Researcher: The target is SdhE, an FAD assembly factor from Gammaproteobacteria. Its site is a patch of helices and loops rich in arginine and tryptophan.

The target sequence is: MEPDSRTRWRCRRGMLENDWLLGQFLAQGYAQLDQEGRDAFERLLDYPDNVLLDVVMGRQTTVDDGIARLVPAIRAAAQAAPAP

The starting antibody Fv is: VH: QVQLQQSGPRLVRPSQTLSLTCAISGDSVNAEGVAWSWIRQSPSRGLEWLGRTSYRSTWYNDYAVSVKSRITVNPDTSRNQFTLQLNSVTPEDTALYYCARLNADDDAFDIWGQGTLVTVSS VL: QSALTQPASVSGSPGQSITISCTGTSSDGGLYFPVSWYQQHPDKAPKVLLYEDSERPSGVSSRFSGSKSGNTASLTISGLQAEDQADYHCSSYAIILGWVFGGGTKLTVL

Predicted starting complex, target first:
């Protein structure tokens, strides 16, 4: 299921690292999420930018199991893209 | 009916700051679901997005990489307007400047101001 | 910022159909994100013509249609009329660059 316009807008945060990670995931991984995955993604987007970055990069753990299951897919999408 | 009305000087000297204002009627600068944007147009570069401000529980700004070190877009809720400040201008900043509303539902710039031609020259 | 490639000009005769292409680059995911199209008459601000690849705003003629396949979006104008003579711009979101526009296409109605 493709992301809607609200989700795309929430991924555009004005911070290069997060915009890269989230934008690549929207392009390459989001459509494969089930409803639980989409709901967890929306909860990830509620995190402040510094926490979001640290969770996705593995510098900080999250107690949200749904978010934790997303992290590998988000990182994989960013690694598949050419370096900026 | 939403309208955007631009104002600001038309001639700016090199190294000075270009400042433009966009007044909003028929909508609020802190309305959710929209982004208030600046776009410029020149013969050599065509249309070029510069940046935006938007409100979602707090203010978010996003700027084009090409101008990020020199640009600020500020909302003003008391006057229902937003501004562009572009520092350290050169003649290459000469362009027709537009403010525009990005509608998040459409992912498109659905309302445009009338345009302000700004010349950067000695 | 011409991350999107358009032909510089196209022409057609009244009543014909024409198509304007907009091609993304591979370096920023191509045209994954929605494409919008803008019509700009001389000395006027651009006006949104299509959004979400193919959706028409209220008041835009059904003679304007859009499509996207792979890395290329297309604007098709059927039943060309003299007032269609204008510049046409495509736009999309690019992750690194933000919002980007094509270089524009000048349509001449002969």
């Amino acid at each position: 299921m493709e992301p809607d316009s609200r989700t795309r807008w929430r991924c555009r945060r004005g911070m290069l690292e997060n915009d890269w990670l989230l934008g690549q995931f929207l392009a390459q991984g989001y459509a494969q999420l089930d409803q639980e995955g989409r709901d967890a993604f929306e909860r990830l987007l509620d995190y402040p930018d510094n926490v979001l970055l640290d969770v996705v990069m593995g510098r900080q753990t999250t107690v949200d199991d749904g978010i934790a299951r997303l992290v590998p897919a988000i990182r994989a999408a960013a690694q598949a893209a050419p370096a900026p | 009916q939403v309208q955007l009305q631009q104002s600001g000087p038309r001639l700016v000297r090199p190294s000075q700051t270009l400042s433009l204002t966009c007044a909003i009627s028929g909508d609020s600068v802190n309305a959710e679901g929209v982004a208030w944007s600046w776009i410029r147009q020149s013969p050599s570069r065509g249309l070029e997005w510069l940046g935006r401000t938007s409100y979602r529980s707090t203010w978010y700004n996003d700027y084009a990489v090409s101008v990020k070190s020199r640009i600020t877009v500020n909302p003003d809720t008391s006057r229902n307007q937003f501004t562009l400040q572009l520092n350290s201008v050169t003649p290459e900043d000469t362009a027709l400047y537009y403010c525009a509303r990005l509608n998040a539902d459409d992912d498109a710039f659905d309302i445009w101001g009338q345009g302000t031609l700004v010349t950067v020259s000695s | 910022q011409s991350a999107l490639t358009q032909p510089a000009s196209v022409s057609g005769s009244p009543g014909q159909s024409i198509t304007i292409s907009c091609t993304g680059t591979s370096s920023d995911g191509g045209l994954y994100f929605p494409v919008s199209w803008y019509q700009q008459h001389p000395d006027k601000a651009p006006k949104v013509l299509l959004y979400e690849d193919s959706e028409r705003p209220s008041g835009v003629s059904s003679r304007f249609s859009g499509s996207k396949s792979g890395n290329t979006a297309s604007l098709t104008i059927s039943g060309l009329q003299a007032e269609d003579q204008a510049d046409y711009h495509c736009s999309s979101y690019a992750i690194i660059l933000g919002w980007v526009f094509g270089g524009g296409t000048k349509l001449t109605v002969l």

Modeller: Every structure and outcome in this ranked series of variants is computed, with nothing measured. Binder residues carry HC or LC, for heavy or light chain, and unprefixed residues are the target's. Numbering is sequential along each chain rather than by antibody convention.

Researcher: The first step pairs LC S27I and LC P34E in CDR-L1. The serine grazes P82, and the proline rests against R8. What happens?

Modeller: The variant is a poorer predicted binder, so the start remains the current lead. Glutamate could in principle pair with R8, but no reliable pose emerges to show it.

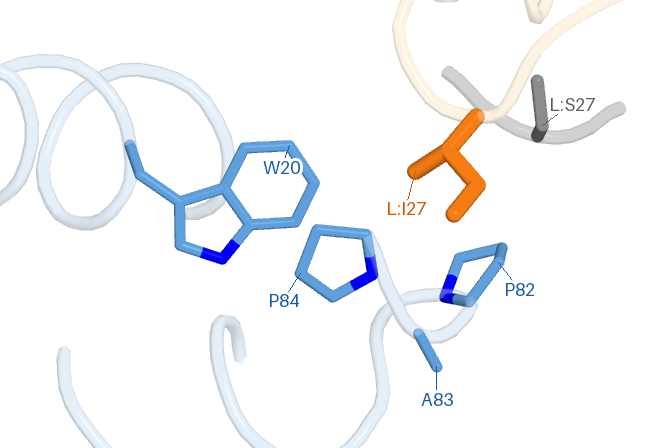
LC S27I near W20 and P82 to P84, with the old side chain gray, the new orange and target residues blue. The close-ups each come from a single predicted structure, whose polar contacts are dashed; the text follows the consensus of the predictions, so the two can differ.

Researcher: What about HC Y60R with LC Y32M? The first tyrosine, in CDR-H2, brushes R13. The second hydrogen-bonds to E2 and the L26 backbone and lies against L26 and A27.

Modeller: That pair is computed to be strongly unfavorable and is dropped. Methionine cannot make tyrosine's hydroxyl bonds, but without a dependable structure the cause stays open.

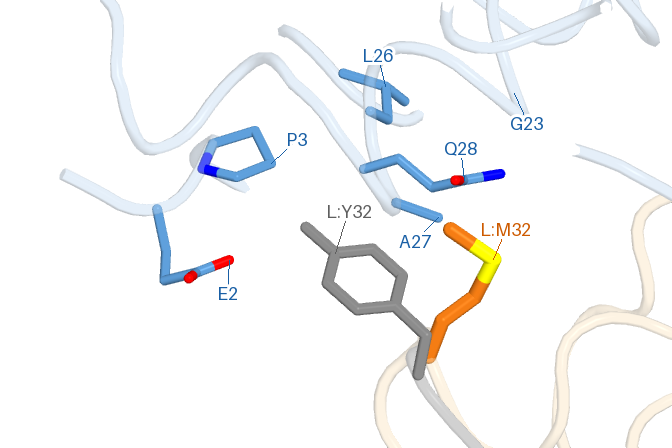
LC Y32M, overlaid on the earlier pose beside E2, L26 and A27.

Researcher: HC R56K and LC I96L come next. The CDR-H2 arginine touches W9 and R10, near the like charges of R10 and R13, while the CDR-L3 isoleucine meets W20.

Modeller: By the model, this variant is much less likely to bind. Its placement is uncertain, though side-chain shape may matter, since both swaps preserve charge.

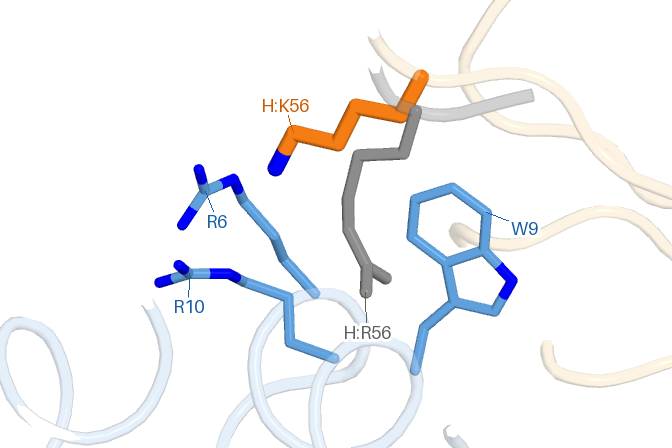
HC R56K, superimposed on the earlier pose near R6, W9 and R10.

Researcher: And HC R56Y, LC Y32W and LC P34N, changing the contacts with W9 and R10, with E2, L26 and A27, and with R8?

Modeller: It is predicted to bind far more weakly, and no clear arrangement emerges. A larger ring and the loss of proline's rigidity might unsettle CDR-L1, but the swaps cannot be separated.

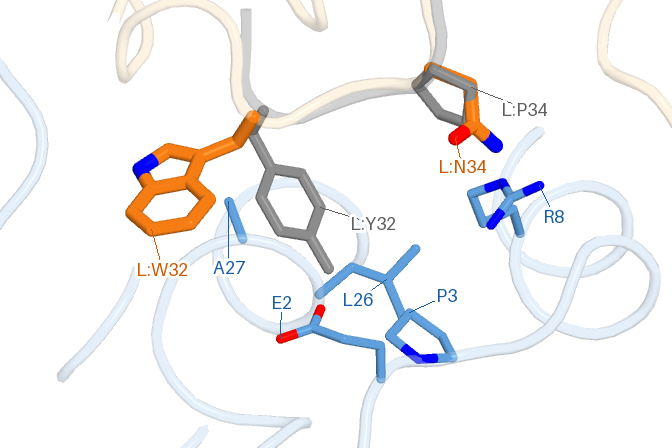
LC Y32W and LC P34N on the earlier pose, with E2, R8, L26 and A27.

Researcher: HC R52 hydrogen-bonds to the R12 backbone, HC D107 in CDR-H3 forms salt bridges with R8 and R12, and LC I95 covers W20, G23 and Q24. How do HC R52M, HC D107N and LC I95G fare?

Modeller: They give a much poorer predicted binder, and the start stays. The geometry is unresolved, but giving up a hydrogen-bond donor, a negative charge and a hydrophobic side chain plausibly costs several anchors.

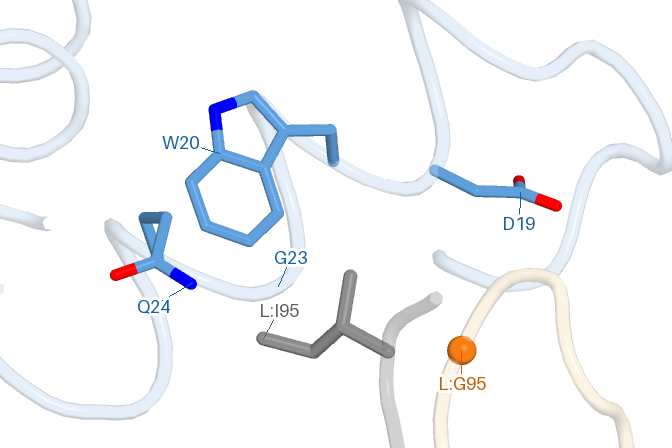
LC I95G beside D19, W20, G23 and Q24.

Researcher: Suppose HC Y60R comes with LC S27Y, where the old residues only skim R13 and P82?

Modeller: This is a better predicted binder and becomes the current lead. HC R60 hydrogen-bonds to the R13 backbone and forms a salt bridge with D49, perhaps outweighing repulsion from R13. LC Y27 lies against A83 and P84. Elsewhere, the HC D105 backbone gains a bond to S5, and HC D62 leaves G14. Either swap could be responsible.

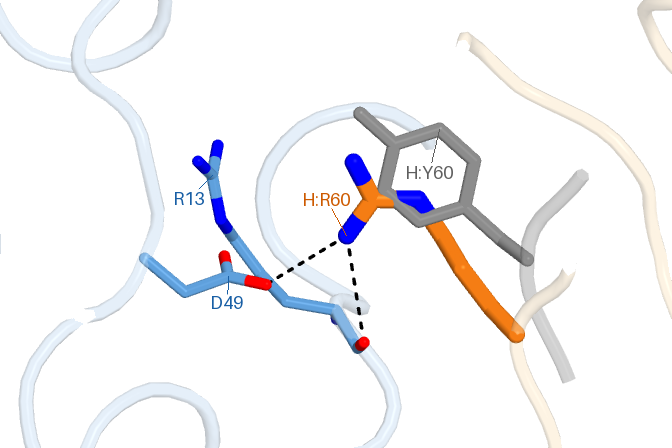
HC Y60R with R13 and D49.

Researcher: From there, what do LC Y27W and LC I95K do? The tyrosine contacts A83 and P84, and the isoleucine W20, G23 and Q24.

Modeller: Binding is far less likely, by the model, so neither is kept. No trustworthy pose results, but charged lysine probably suits the W20 surface less than isoleucine does.

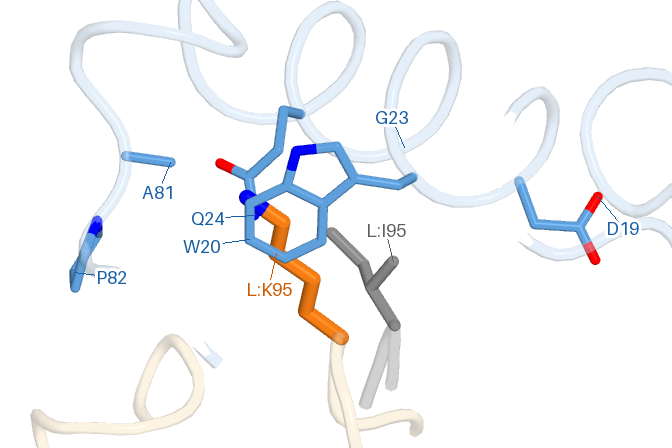
LC I95K, placed on the earlier pose near W20, G23 and Q24.

Researcher: HC A104 sits against W9, and LC Y93 against R12. What follows from HC A104S with LC Y93D?

Modeller: The combination is computed to be highly unfavorable. Its contacts are uncertain; R12 may prefer an aromatic face to another acid, or W9 a nonpolar neighbor.

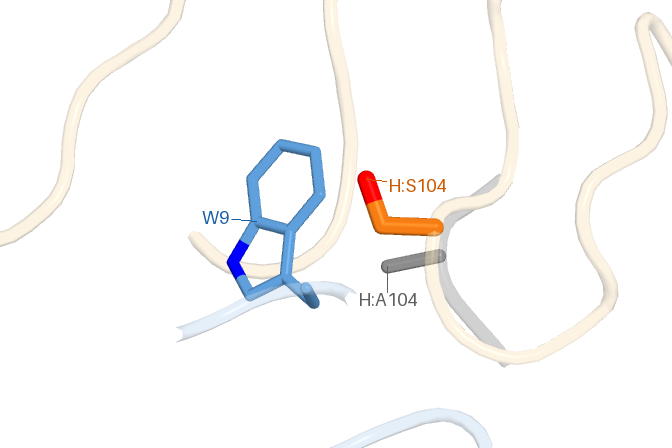
HC A104S, overlaid on the earlier pose beside W9.

Researcher: How about HC R60Y and LC W99Y? The arginine engages R13 and D49, while the CDR-L3 tryptophan hardly reaches R12.

Modeller: This variant is predicted to bind more weakly, and the current lead holds. LC Y99 hydrogen-bonds to R12, and HC R52 and HC L102 gain contact with W9, but HC Y60 merely grazes R13. Losing the arginine's backbone bond and salt bridge likely outweighs those gains.

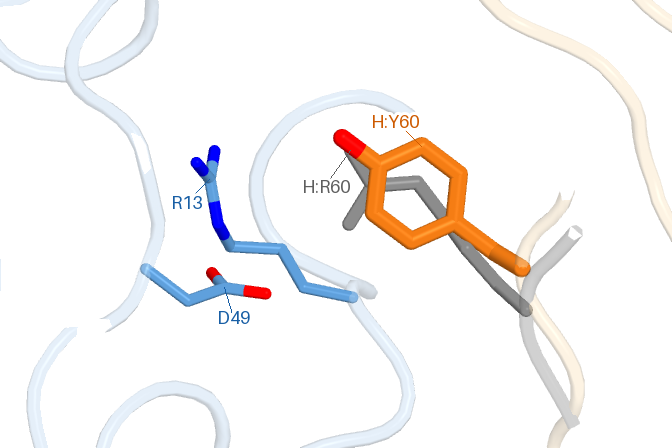
HC R60Y with R13 and D49.

Researcher: Take HC R56N, LC Y32N and LC E52D. The arginine now bonds to the W9 backbone and touches R10, the tyrosine meets E2, L26 and A27, and the CDR-L2 glutamate pairs with R8.

Modeller: The result is a far poorer predicted binder with no settled placement. All three side chains get shorter, so they may fail to reach their partners.

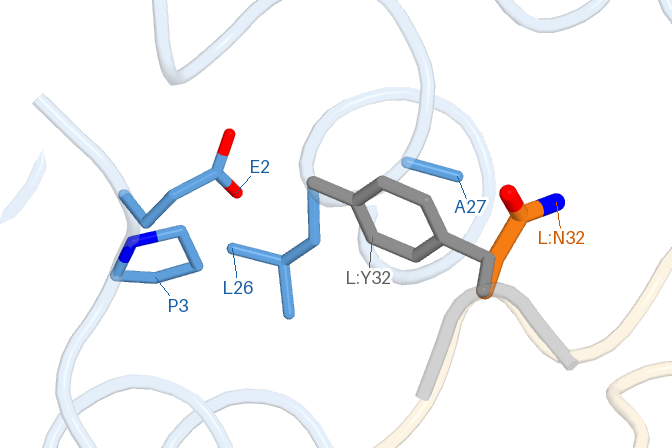
LC Y32N on the earlier pose, near E2, L26 and A27.

Researcher: And LC Y27S, LC L31I and LC Y32M, all in CDR-L1? LC Y27 touches A83 and P84, LC L31 has no lasting contact, and LC Y32 still engages E2, L26 and A27.

Modeller: This design is predicted to bind much more tightly and takes over as the current lead. LC M32 rests on A27, while LC S27 and LC I31 make no persistent contact. HC A104 gains a backbone bond to S5 and contact with R6, and HC D105 forms a salt bridge with R6.

Only LC L31I separates this design from the second step's variant, so it matters in this background. Direct contacts don't explain why; the beta-branched isoleucine may influence the loop's shape.

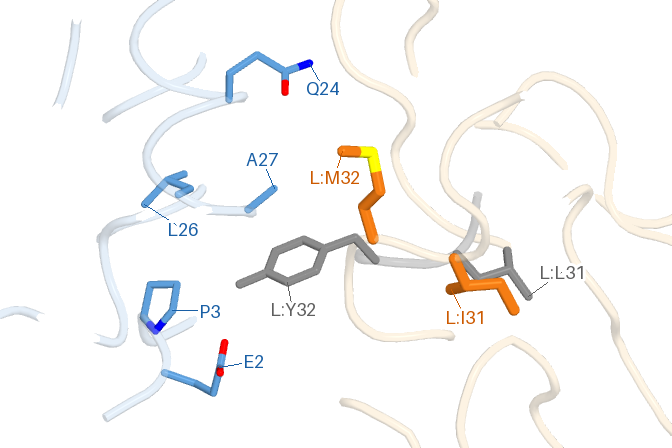
LC Y32M and LC L31I near E2, Q24, L26 and A27.

Researcher: What of HC A104S, HC D107Y and LC P34Q? The alanine contacts S5, R6 and W9, the aspartate bridges R8 and R12, and the proline touches R8.

Modeller: By the model, that variant is far less likely to bind, and it is set aside. The pose is unclear, though removing the acid shared by two arginines is a plausible cause.

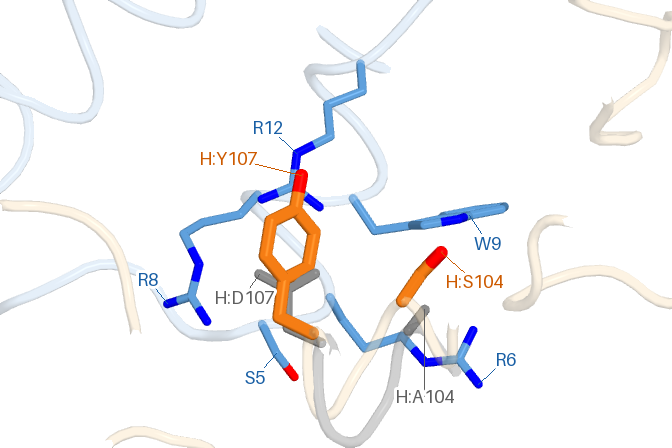
HC D107Y and HC A104S on the earlier pose, with S5, R6, R8, W9 and R12.

Researcher: HC G33, in CDR-H1, lightly brushes R6 and W9, and LC Y93 still lies against R12. How does HC G33S with LC Y93S compare?

Modeller: It is a much poorer predicted binder. HC S33 hydrogen-bonds to R6, but LC S93 scarcely meets R12. R12 loses its salt bridge with HC D107, pairs with HC D62 and presses against the positive HC R52, while HC A104 leaves R6. The tyrosine ring may be what holds R12 in place.

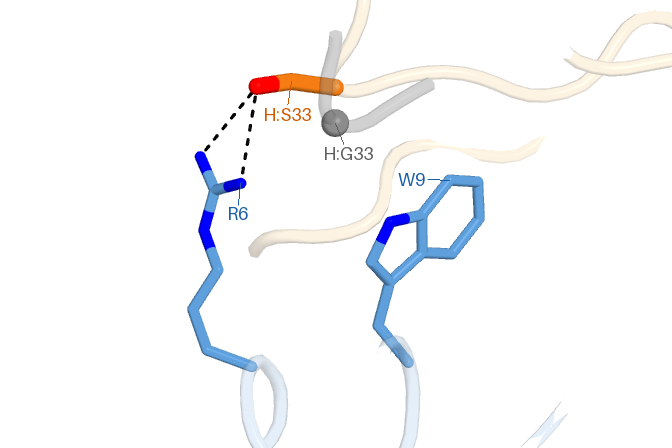
HC G33S beside R6 and W9.

Researcher: What if that glycine changes through HC G33I, alongside HC S54D in CDR-H2, where the serine now lacks a stable contact?

Modeller: The pair is computed to be favorable and is carried forward. HC I33 leans on R6 and HC D54 on W9. HC D62 regains G14, HC A104 loses R6, and HC R56 no longer sits near the charge of R13. Fuller packing and less repulsion may explain the gain, though neither swap is isolated.

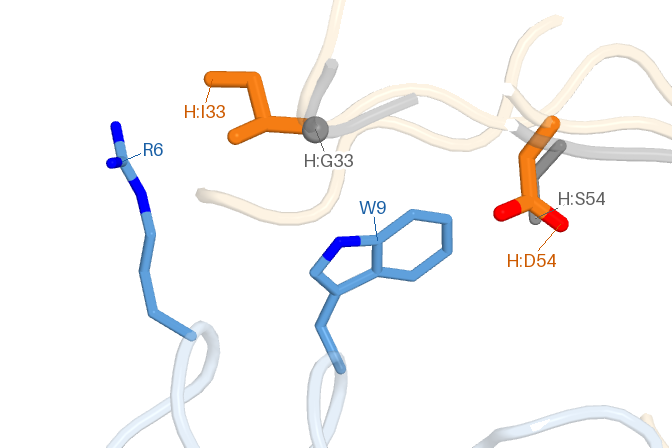
HC G33I and HC S54D with R6 and W9.

Researcher: Consider HC R56F with LC D28L. The arginine lies against W9 and bonds to the backbones of W9 and R12; the CDR-L1 aspartate has no regular target partner.

Modeller: Much weaker binding is predicted, so the current lead stands. HC F56 touches W9 and R10, and LC L28 finds no lasting contact. HC A35 loses W9, and HC R60 loses its bonds to R13 and D49. Phenylalanine cannot replace arginine's hydrogen bonds, which may loosen CDR-H2.

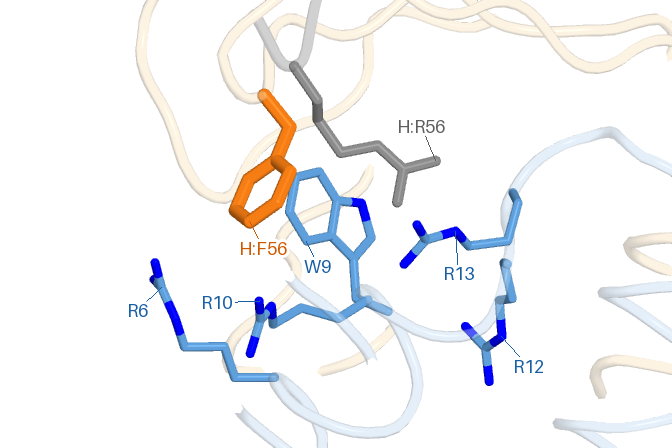
HC R56F among W9, R10, R12 and R13.

Researcher: And HC R56D, HC D106G and HC D107F? The arginine holds those same backbones, HC D106 skims S5, and HC D107 pairs with R8 and R12.

Modeller: Together they are computed to be very unfavorable. The antibody docks differently, with HC D56 on G14, HC F107 against L16, E17 and W20, and HC G106 without a steady partner. The lost polar anchors probably help set the original orientation.

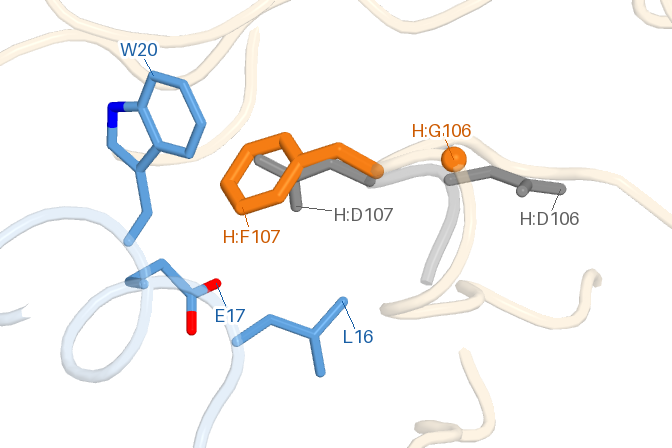
HC D107F and HC D106G near L16, E17 and W20, with the old binder overlaid on the new pose.

Researcher: How do HC R52Y, HC R56E and HC R60N fare? Between them, these arginines bond to the backbones of W9, R12 and R13 and pair with D49.

Modeller: The variant is far less likely to bind, by the model, and cannot be placed reliably. Removing positive charge might seem to suit an arginine-rich site, but the backbone bonds may be worth more.

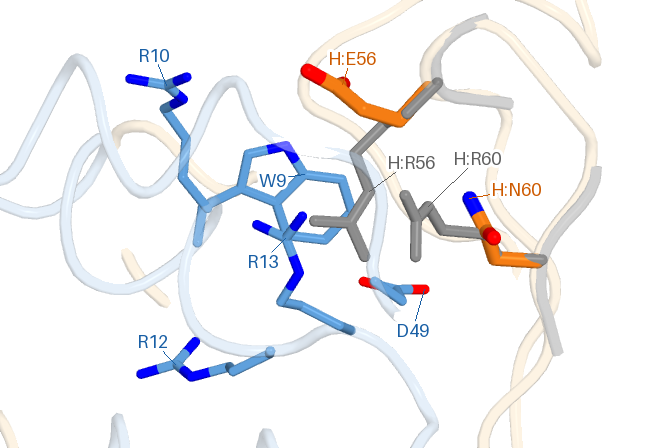
HC R56E and HC R60N on the earlier pose, near W9, R12, R13 and D49.

Researcher: Which design ranks highest overall?

Modeller: The one carrying HC G33I, HC S54D, HC Y60R, LC L31I and LC Y32M. It is a far better predicted binder than the start, with a confidently modelled interface.

Its sequence is: VH: QVQLQQSGPRLVRPSQTLSLTCAISGDSVNAEIVAWSWIRQSPSRGLEWLGRTDYRSTWRNDYAVSVKSRITVNPDTSRNQFTLQLNSVTPEDTALYYCARLNADDDAFDIWGQGTLVTVSS VL: QSALTQPASVSGSPGQSITISCTGTSSDGGIMFPVSWYQQHPDKAPKVLLYEDSERPSGVSSRFSGSKSGNTASLTISGLQAEDQADYHCSSYAIILGWVFGGGTKLTVL

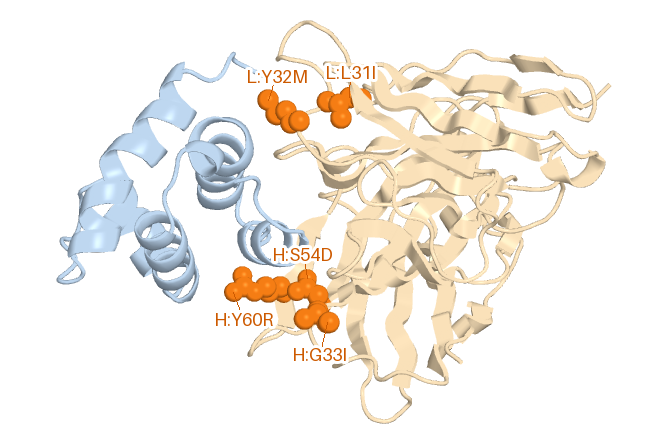
The whole final complex, with the target pale blue, the binder pale orange and side chains that differ from the start as orange spheres.

Researcher: So what does this target want from a binder?

Modeller: The predictions favor acids facing its arginines: HC D107 for R8 and R12, LC E52 for R8, and HC D105 for R6. They also favor arginines at HC 52, HC 56 and HC 60, donating hydrogen bonds to the target backbone, with HC R60 reaching D49.

For packing, they favor aromatic LC Y93 against R12, hydrophobic LC I95 and LC I96 on W20, LC P34 on R8, HC I33 on R6, and HC D54 and small HC A104 beside W9. LC M32 is favored when LC I31 accompanies it.

They disfavor removing the HC D107 charge, replacing the CDR-H2 arginines, stripping the ring from LC Y93, or putting glycine or lysine at LC 95. Because the swaps come in groups, these preferences for single positions remain inferences.